# Side-chain swaps in a nanobody against a DUF2378 family protein

The target was a DUF2378 family protein from Archangium: MPPPREPLVYDVTVEAMFSRALKGRLSPRLKTRVKEAGIDLDAKLKPSYPREVWLRTMRLVVADLYQGVPEERAWFELGERMVDSFSETLMGPAIVGILKLLGPKRALGRMSQTFQHANNYMQSKLEELGPGRFMLWVNEVGISPHFIAGTVSATLRISGATNPRVELSEFDGHQCTYAIFF

The starting nanobody, numbered sequentially along its chain, was: QVQLQESGGGLVQAGGSLRLSCAASGRTSSILAMGWFRQAPGKEREFVAAILWSEGSTYDADSVKGRFAISRDNAKNTVYLQMNSLKPEDTAVYYCAAGDDVAFLGSERFYDYWGQGTQVTVSS

Predicted structure:
């Protein structure tokens, strides 16, 4: 198997985080620190950024916006926010309507494509274990498996699941397997 | 899987109108959004307009807002781009695109299927 390309996060992911999810929450100090870390939010974004630059900016976000929140909860809430912020855009109600038409099972099954559109290094596989019971494997979760868990949980909720549960089954520091119930 | 075929391009005088069509075939049931992009010589491909396939909501780039309108005919698996008040700056190859992700409708990264393009030339 050929070695992977340099890990990159695409401009659309940076925009989704900083222009949408964190709209109204970016202090001048936080913007300055993010610029020092490698992303100039006041300029046109580059098409992509090294994964390590992205991870540094994410650490700055959590440290600034989630002071006093247990780290695992902070990452989970940030992941939820990244998805939930869609409803706050002009096209958001229409997008949420599409996700509800798909339903939670099909929305969950499409997350591998969503990850591949966000960056060039994430892969996932979904296995159905029974009605409303799934295992989701992710090859690389970045800084925190709880960020990904938050994105999955919010996607299920937006697509119509009433009480989704996303639990870490195994995590080795890079790969994570989630047990999912809805 | 999904094949896209554009038509309707051509030469038109400034101030004129054209209507582009894009017919989708193949496994079209997976399509959630369709859009138009354009590329002028020496420039990067840029977003023009998108439509949510089953829902019908549209999103237009600022550069064409009020002049271009995207629409669909689900029975024919076809999307249209009505282009009015054309300017020489609209000269480009126009590409139809289709995708099965709605997260970032204005980004070419989220469209998995592309047509070969149709030339629109606007003379002054």
């Amino acid at each position: 198997m050929p070695p992977p390309r340099e890990p990159l996060v695409y401009d659309v992911t940076v925009e989704a985080m900083f222009s949408r999810a964190l709209k109204g929450r970016l202090s001048p100090r936080l913007k300055t620190r993010v610029k020092e870390a490698g992303i100039d939010l006041d300029a046109k974004l580059k098409p992509s950024y090294p994964r390590e630059v992205w991870l540094r900016t994410m650490r700055l976000v959590v440290a600034d916006l989630y002071q006093g929140v247990p780290e695992e909860r902070a990452w989970f809430e940030l992941g939820e926010r990244m998805v939930d912020s869609f409803s706050e855009t002009l096209m958001g109600p229409a997008i949420v309507g599409i996700l509800k038409l798909l339903g939670p099972k099909r929305a969950l099954g499409r997350m591998s494509q969503t990850f591949q559109h966000a960056n060039n290094y994430m892969q996932s596989k979904l296995e159905e274990l029974g009605p409303g019971r799934f295992m989701l494997w992710v090859n690389e979760v970045g800084i925190s498996p709880h960020f990904i868990a938050g994105t999955v949980s919010a996607t299920l909720r937006i697509s119509g699941a009433t009480n989704p549960r996303v639990e870490l089954s195994e995590f080795d520091g890079h790969q994570c397997t989630y047990a999912i119930f809805f | 899987q999904v094949q896209l075929q554009e038509s309707g391009g051509g030469l038109v005088q400034a101030g004129g109108s054209l209507r582009l069509s894009c017919a989708a075939s193949g496994r079209t049931s997976s399509i959630l959004a369709m859009g138009w992009f354009r590329q002028a010589p020496g420039k990067e491909r840029e977003f023009v307009a998108a439509i949510l396939w089953s829902e019908g909501s549209t999103y237009d780039a600022d550069s064409v807002k009020g002049r271009f309108a995207i629409s669909r005919d689900n029975a024919k698996n076809t999307v249209y781009l009505q282009m009015n008040s054309l300017k020489p700056e609209d000269t480009a190859v126009y590409y139809c695109a289709a995708g099965d992700d709605v997260a970032f409708l204005g980004s070419e990264r989220f469209y998995d299927y592309w047509g070969q393009g149709t030339q629109v030339t606007v003379s002054s």

Nothing here was measured; every structure and every effect on binding is a prediction.

1. We begin with Glu55→Asn in CDR2, plus Asp100→Glu and Phe110→Ile in CDR3, where the predicted result was a gain in binding. Asn55 added a hydrogen bond to the backbone of the target's Ala94. Glu100 kept a hydrogen bond to target Gln113 but gave up the salt bridge to Arg110, while Ile110 held target His117 and let go of Val12. No single swap could claim the credit. This variant became the parent sequence, the best so far and the base for further swaps.

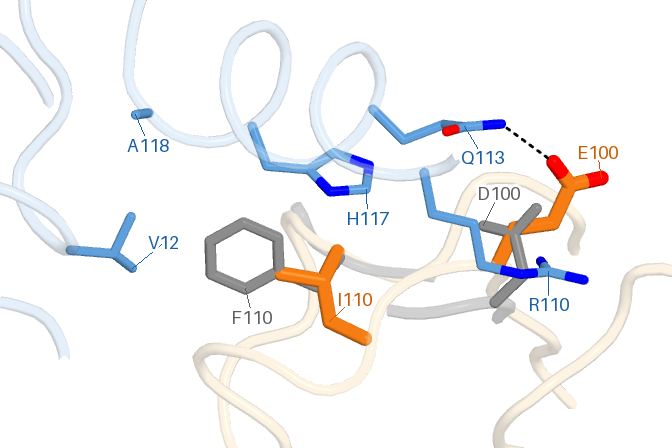
Asp100→Glu and Phe110→Ile near target Val12, Arg110, Gln113 and His117, with old side chains gray, new ones orange and target residues blue. Dashes in these pictures mark polar contacts in a single prediction; the text counts only contacts that most of the models share.

2. When the binder underwent Val102→Asn and Ala103→Ile in CDR3, its complex was predicted to form far less readily. Val102 had rested against the target's Ile95, and Ala103 had grazed Phe86. The variant could not be placed reliably, so we can only suspect that a polar amide suited this greasy patch poorly.

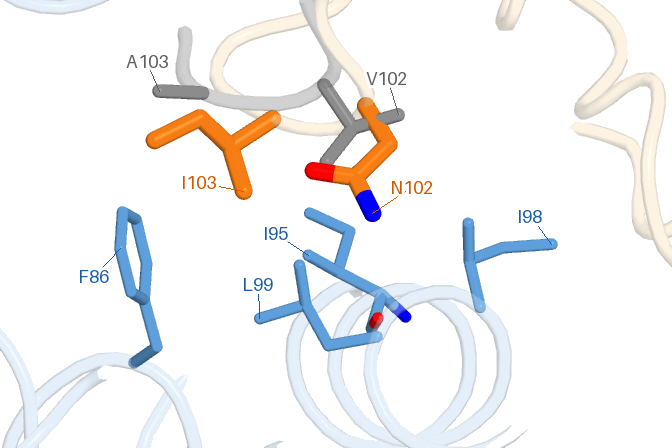
Val102→Asn and Ala103→Ile, overlaid on the parent's pose, near target Phe86, Ile95, Ile98 and Leu99.

3. Following Tyr59→Leu in CDR2 and Ala103→Tyr, the binder was predicted to bind more strongly. Leu59 simply took over the contact with the target's Met91. Tyr103, however, reached target Phe86 and Thr114, plausibly filling space that alanine had left empty. Both swaps entered the parent sequence.

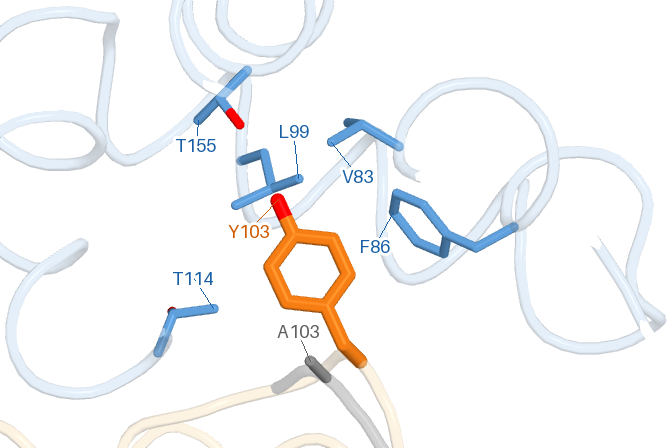
Ala103→Tyr among target Val83, Phe86, Leu99, Thr114 and Thr155.

4. With Leu32→Ile in CDR1, Leu52→His in CDR2 and Leu105→Gly in CDR3, predicted affinity fell. Leu52 had covered the target's Met91, Ala94, Ile95 and Ile98; the more polar histidine kept only Ile98, and the binder's Asn55 lost its backbone hydrogen bond. Ile32 added target Ile98, while Gly105 gave up a faint touch on Met91. Uncovering that hydrophobic surface may have been the main cost.

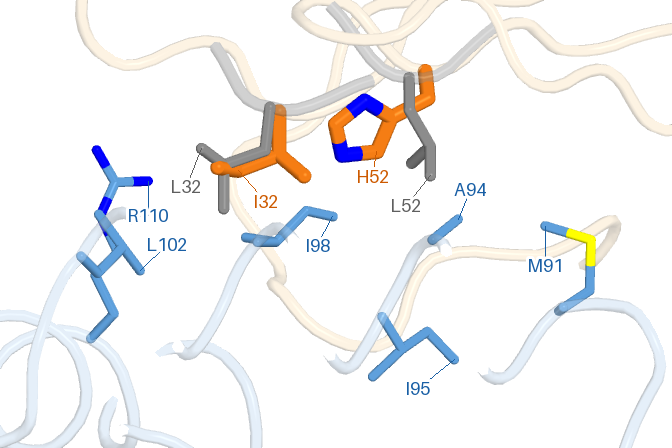
Leu52→His and Leu32→Ile near target Met91, Ala94, Ile95, Ile98 and Arg110.

5. For Asn55→His, Asp101→Glu, Tyr103→Val and Ile110→Ala together, the computed result was a large loss relative to the parent sequence. His55 lacked the bond to the target's Ala94 backbone, and Glu101 lacked aspartate's hydrogen bonds to target Thr114 and His117. The smaller Val103 and Ala110 made no lasting contact. With so much removed at once, the blame could not be divided.

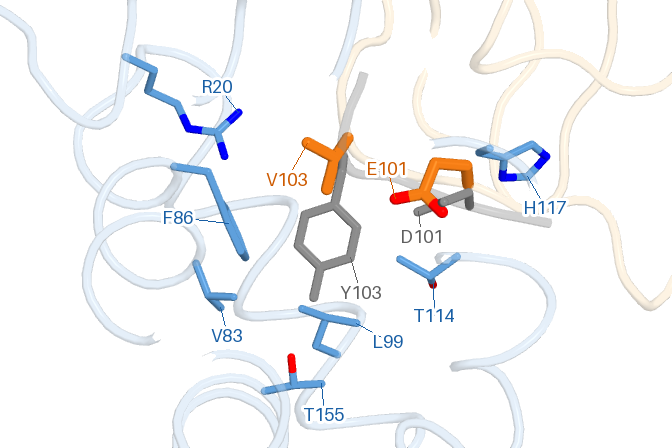
Asp101→Glu and Tyr103→Val near target Phe86, Thr114 and His117.

6. When the binder underwent Tyr103→Ile and Phe104→Ile, the modelled complex formed less readily. Ile103 still met the target's Phe86 and Thr114, whereas Ile104 kept target Val12 but traded Ala16 for the charged Glu15. The binder's Asn55 and Ile110 also lost packing. Branched side chains perhaps filled this region less well than rings.

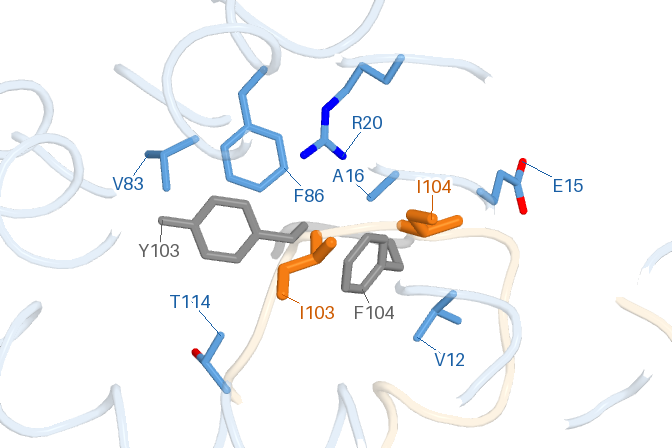
Tyr103→Ile and Phe104→Ile near target Val12, Glu15, Ala16, Phe86 and Thr114.

7. Following Leu59→Tyr, Tyr103→Ala, Phe104→Tyr and Ile110→Phe, the binder was expected to bind far more weakly. No dependable pose emerged. Three swaps undid earlier changes, including the ring against the target's Phe86, and the fourth added a hydroxyl to the ring that had lain on nonpolar target Val12 and Ala16. Any of these might have contributed.

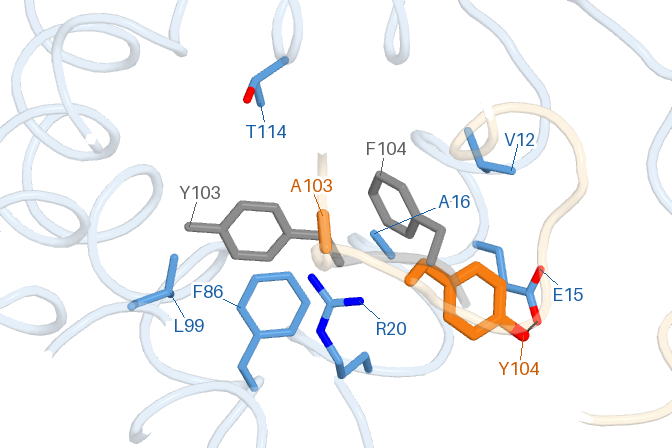
Phe104→Tyr and Tyr103→Ala near target Val12, Ala16, Phe86 and Thr114.

8. With Ser54→Trp and Ser57→Met in CDR2, plus Leu105→Tyr, computed affinity dropped. Yet all three turned glancing contacts into real packing: Trp54 on the target's Ile98, Met57 on Met91 and Ala94, and Tyr105 on Met91. The binder's Tyr103 even gained a hydrogen bond to target Thr155, although Leu52 slipped off target Ile95. The contacts did not readily explain this loss.

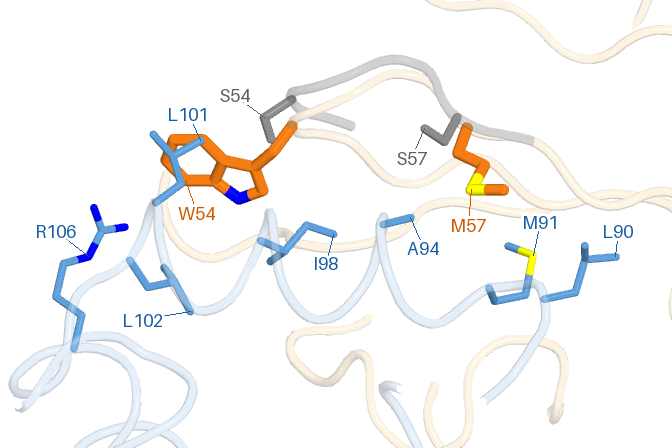
Ser54→Trp and Ser57→Met near target Met91, Ala94, Ile98 and Leu101.

9. We then come to Leu52→Trp alone, for which the prediction was a loss against the parent sequence. Tryptophan covered the same target residues, Met91, Ala94, Ile95 and Ile98. Elsewhere, the binder's Glu100 gained a salt bridge to target Arg110, while its Tyr103 shifted from target Thr114 to Ile95. The double ring may have been bulky enough to disturb CDR3.

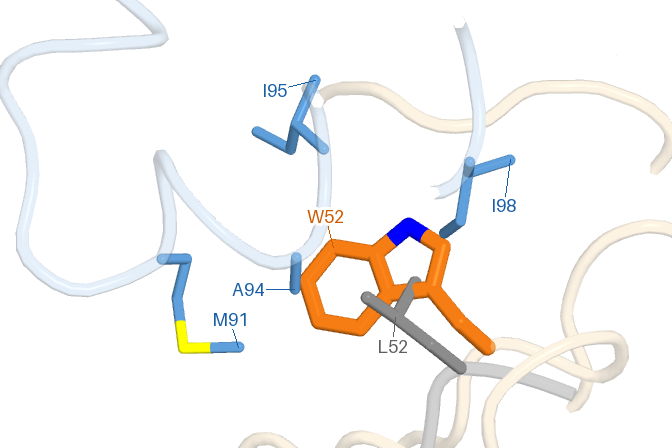
Leu52→Trp against target Met91, Ala94, Ile95 and Ile98.

10. When the binder underwent Leu32→Phe, the complex was expected to form less readily. Leucine had leaned on the target's Arg110, and the ring reached Ile98 and Leu102 as well. But the binder's Leu52 lost target Ile95, suggesting that extra bulk here came at a neighbor's expense.

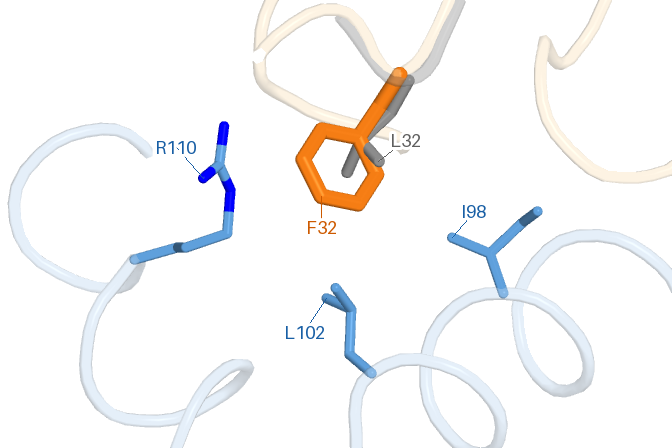
Leu32→Phe beside target Ile98, Leu102 and Arg110.

11. Following Leu52→Tyr, the binder was predicted to bind more strongly. Tyrosine retained the target's Met91, Ala94, Ile95 and Ile98, and the binder's Tyr103 added target Ile95 without surrendering Thr114, though binder residues Asn55 and Leu59 lost some packing. A single six-membered ring apparently offered more surface than leucine or histidine without tryptophan's bulk. Tyr52 joined the parent sequence.

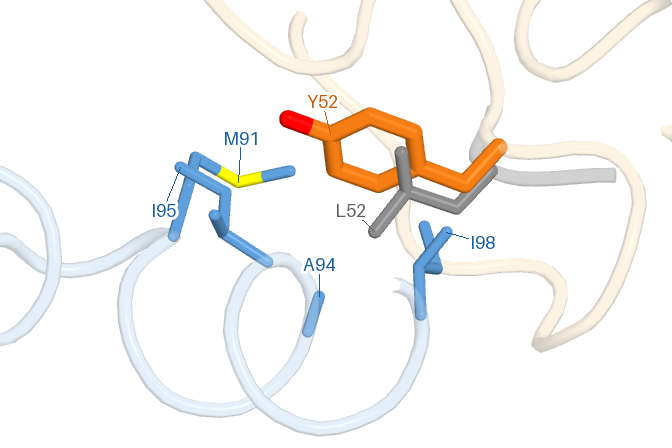
Leu52→Tyr against target Met91, Ala94, Ile95 and Ile98.

12. With Tyr103→Ala introduced on its own, predicted affinity fell. Alanine kept the target's Phe86 but could not reach Ile95 or Thr114. The binder's Asp101 also lost its hydrogen bond to target Thr114, gaining a salt bridge to Arg110 instead. This isolated the value of the tyrosine, which probably both filled space and steadied the loop.

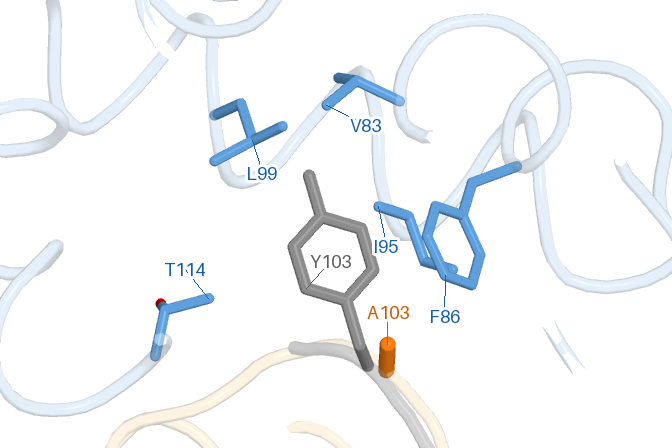
Tyr103→Ala near target Phe86, Ile95 and Thr114.

13. For Asp101→Phe in CDR3, the computed result was a large loss relative to the parent sequence. The ring still lay against the target's Thr114 and His117, but it could not replace the carboxylate's hydrogen bonds to them, and the binder's Tyr103 lost target Thr114. Those bonds seemed to matter more than packing here.

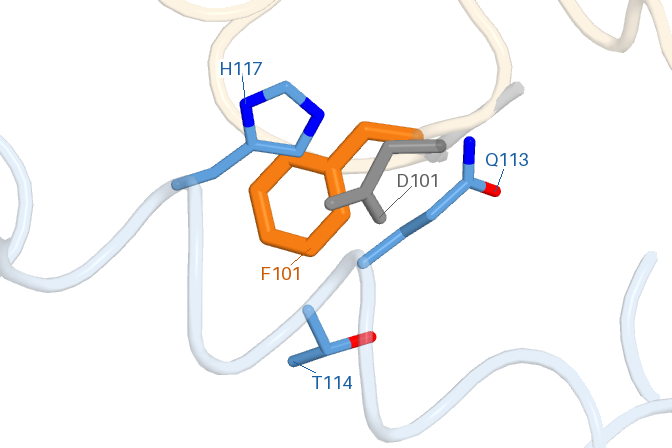
Asp101→Phe near target Gln113, Thr114 and His117.

14. When the binder underwent Ser54→Asp, Glu100→Asp, Ser107→Leu and Arg109→Leu, the modelled complex formed far less readily. There was no trustworthy pose to inspect. In the parent sequence, Arg109 had paired with the target's Asp11, Glu100 had bonded to target Gln113, and the serines had only brushed the surface. Removing that ion pair, or putting a charge near target Ile98, could each have hurt.

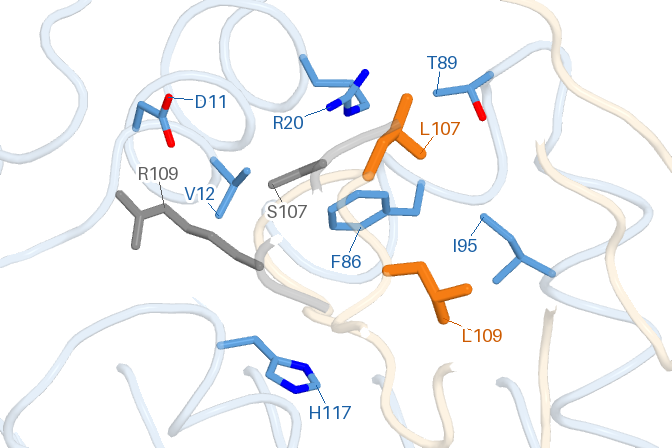
Arg109→Leu and Ser107→Leu, overlaid on the parent's pose, near target Asp11 and Val12.

15. Following Arg109→Leu alone, the binder was expected to bind more weakly. Leucine kept the target's Tyr10 and added Val12, but lost the salt bridge to Asp11 and the hydrogen bond to the Pro47 backbone. Nonpolar contact apparently could not repay that. The drop was smaller than in the previous variant, so the other swaps there probably mattered too.

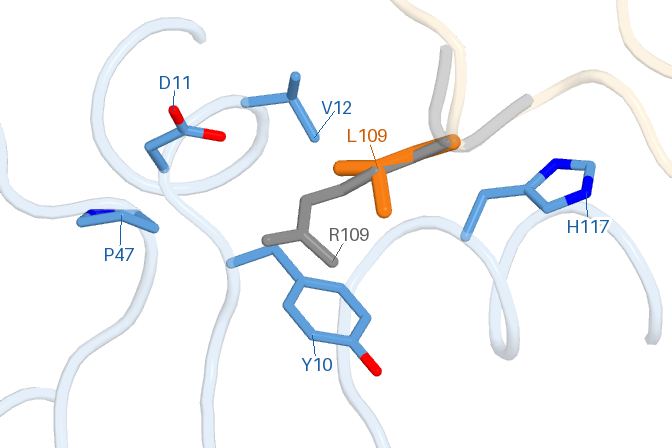
Arg109→Leu near target Tyr10, Asp11, Val12 and Pro47.

16. With Leu32→Glu and Tyr103→Arg introduced, computed affinity fell steeply. Glu32 did form a salt bridge with the target's Arg110. Arg103, however, kept only target Phe86, and the binder's Asp101 lost its bond to target Thr114. Charges were presumably costly in these largely hydrophobic surroundings, though the two swaps were not separated.

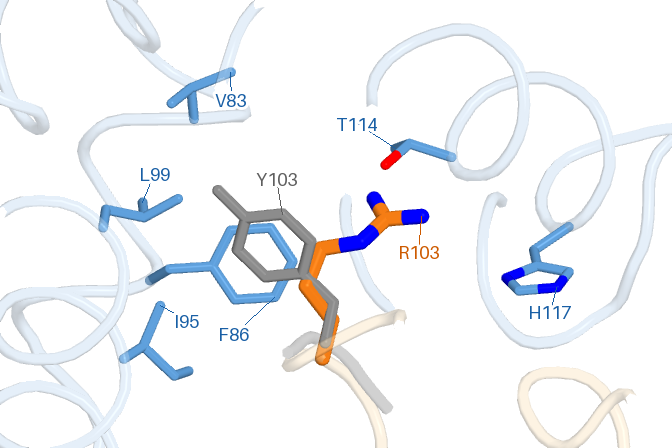
Tyr103→Arg among target Val83, Phe86, Ile95, Leu99 and Thr114.

17. For Leu32→Gly, the predicted result was a large loss against the parent sequence. Glycine abandoned the target's Arg110, and the binder's Val102 came off target Ile95, although its Asn55 regained target Ile98. Such a cost for so little direct contact suggested that leucine also supported the neighboring loops.

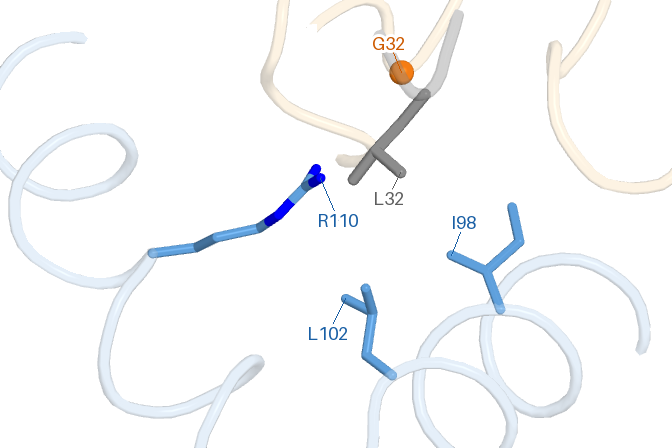
Leu32→Gly beside target Ile98, Leu102 and Arg110.

18. When the binder underwent Ser54→Leu, Ser57→Gly and Thr58→Ala in CDR2, plus Asp112→Gly in CDR3, the complex was predicted to form more readily. Leu54 settled against the target's Ile98, while Gly57 and Ala58 stayed at the fringe. The binder's Asn55 and Leu59 recovered their packing on target Ile98 and Met91. Gly112 gave up a hydrogen bond to target His117, and the binder's Phe104 left target Ala16. A snugger CDR2 may have outweighed those losses, and all four swaps were kept.

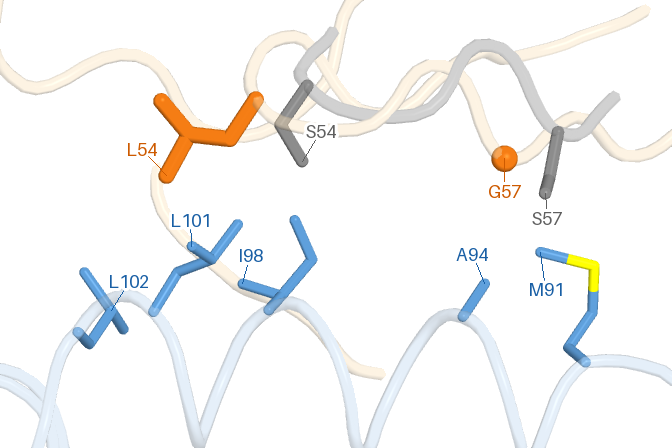
Ser54→Leu and Ser57→Gly near target Met91, Ala94, Ile98 and Leu101.

That variant was the best overall, with a confidently modelled interface and far better predicted binding than the starting nanobody: QVQLQESGGGLVQAGGSLRLSCAASGRTSSILAMGWFRQAPGKEREFVAAIYWLNGGALDADSVKGRFAISRDNAKNTVYLQMNSLKPEDTAVYYCAAGEDVYFLGSERIYGYWGQGTQVTVSS

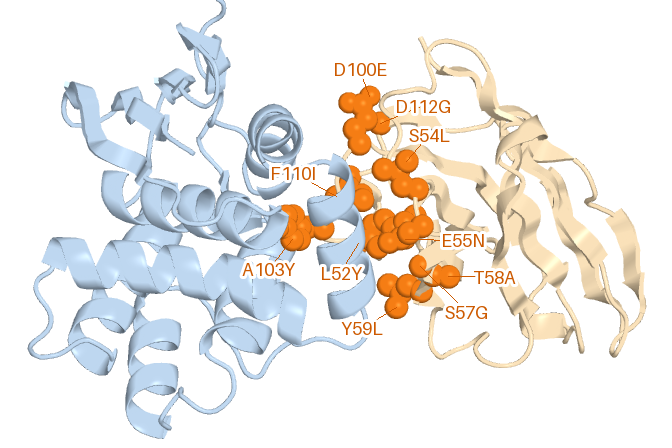
The final complex, with the target pale blue, the binder pale orange and the side chains that differ from the start as orange spheres.

So what did this target want? The predictions favored well-sized hydrophobic cover for its helical patch of Met91, Ala94, Ile95 and Ile98. The binder's Tyr52 supplied this, flanked by Leu54, Leu59 and Val102, with Asn55 bonding to the target's backbone. They also favored Leu32 against target Leu102 and Arg110, and aromatic rings in CDR3: Tyr103 on target Phe86 and Thr114, and Phe104 on target Val12, Phe86 and His117.

Two polar anchors completed the picture: the binder's Asp101, bonded to target Thr114 and His117, and its Arg109, paired with target Asp11 and the Pro47 backbone. The predictions argued against making either anchor hydrophobic, shrinking binder positions 32 or 103, or oversizing them with phenylalanine at 32 and tryptophan at 52. Less certainly, they disfavored new charges in the hydrophobic patches. Extra contacts alone did not reliably improve predicted binding.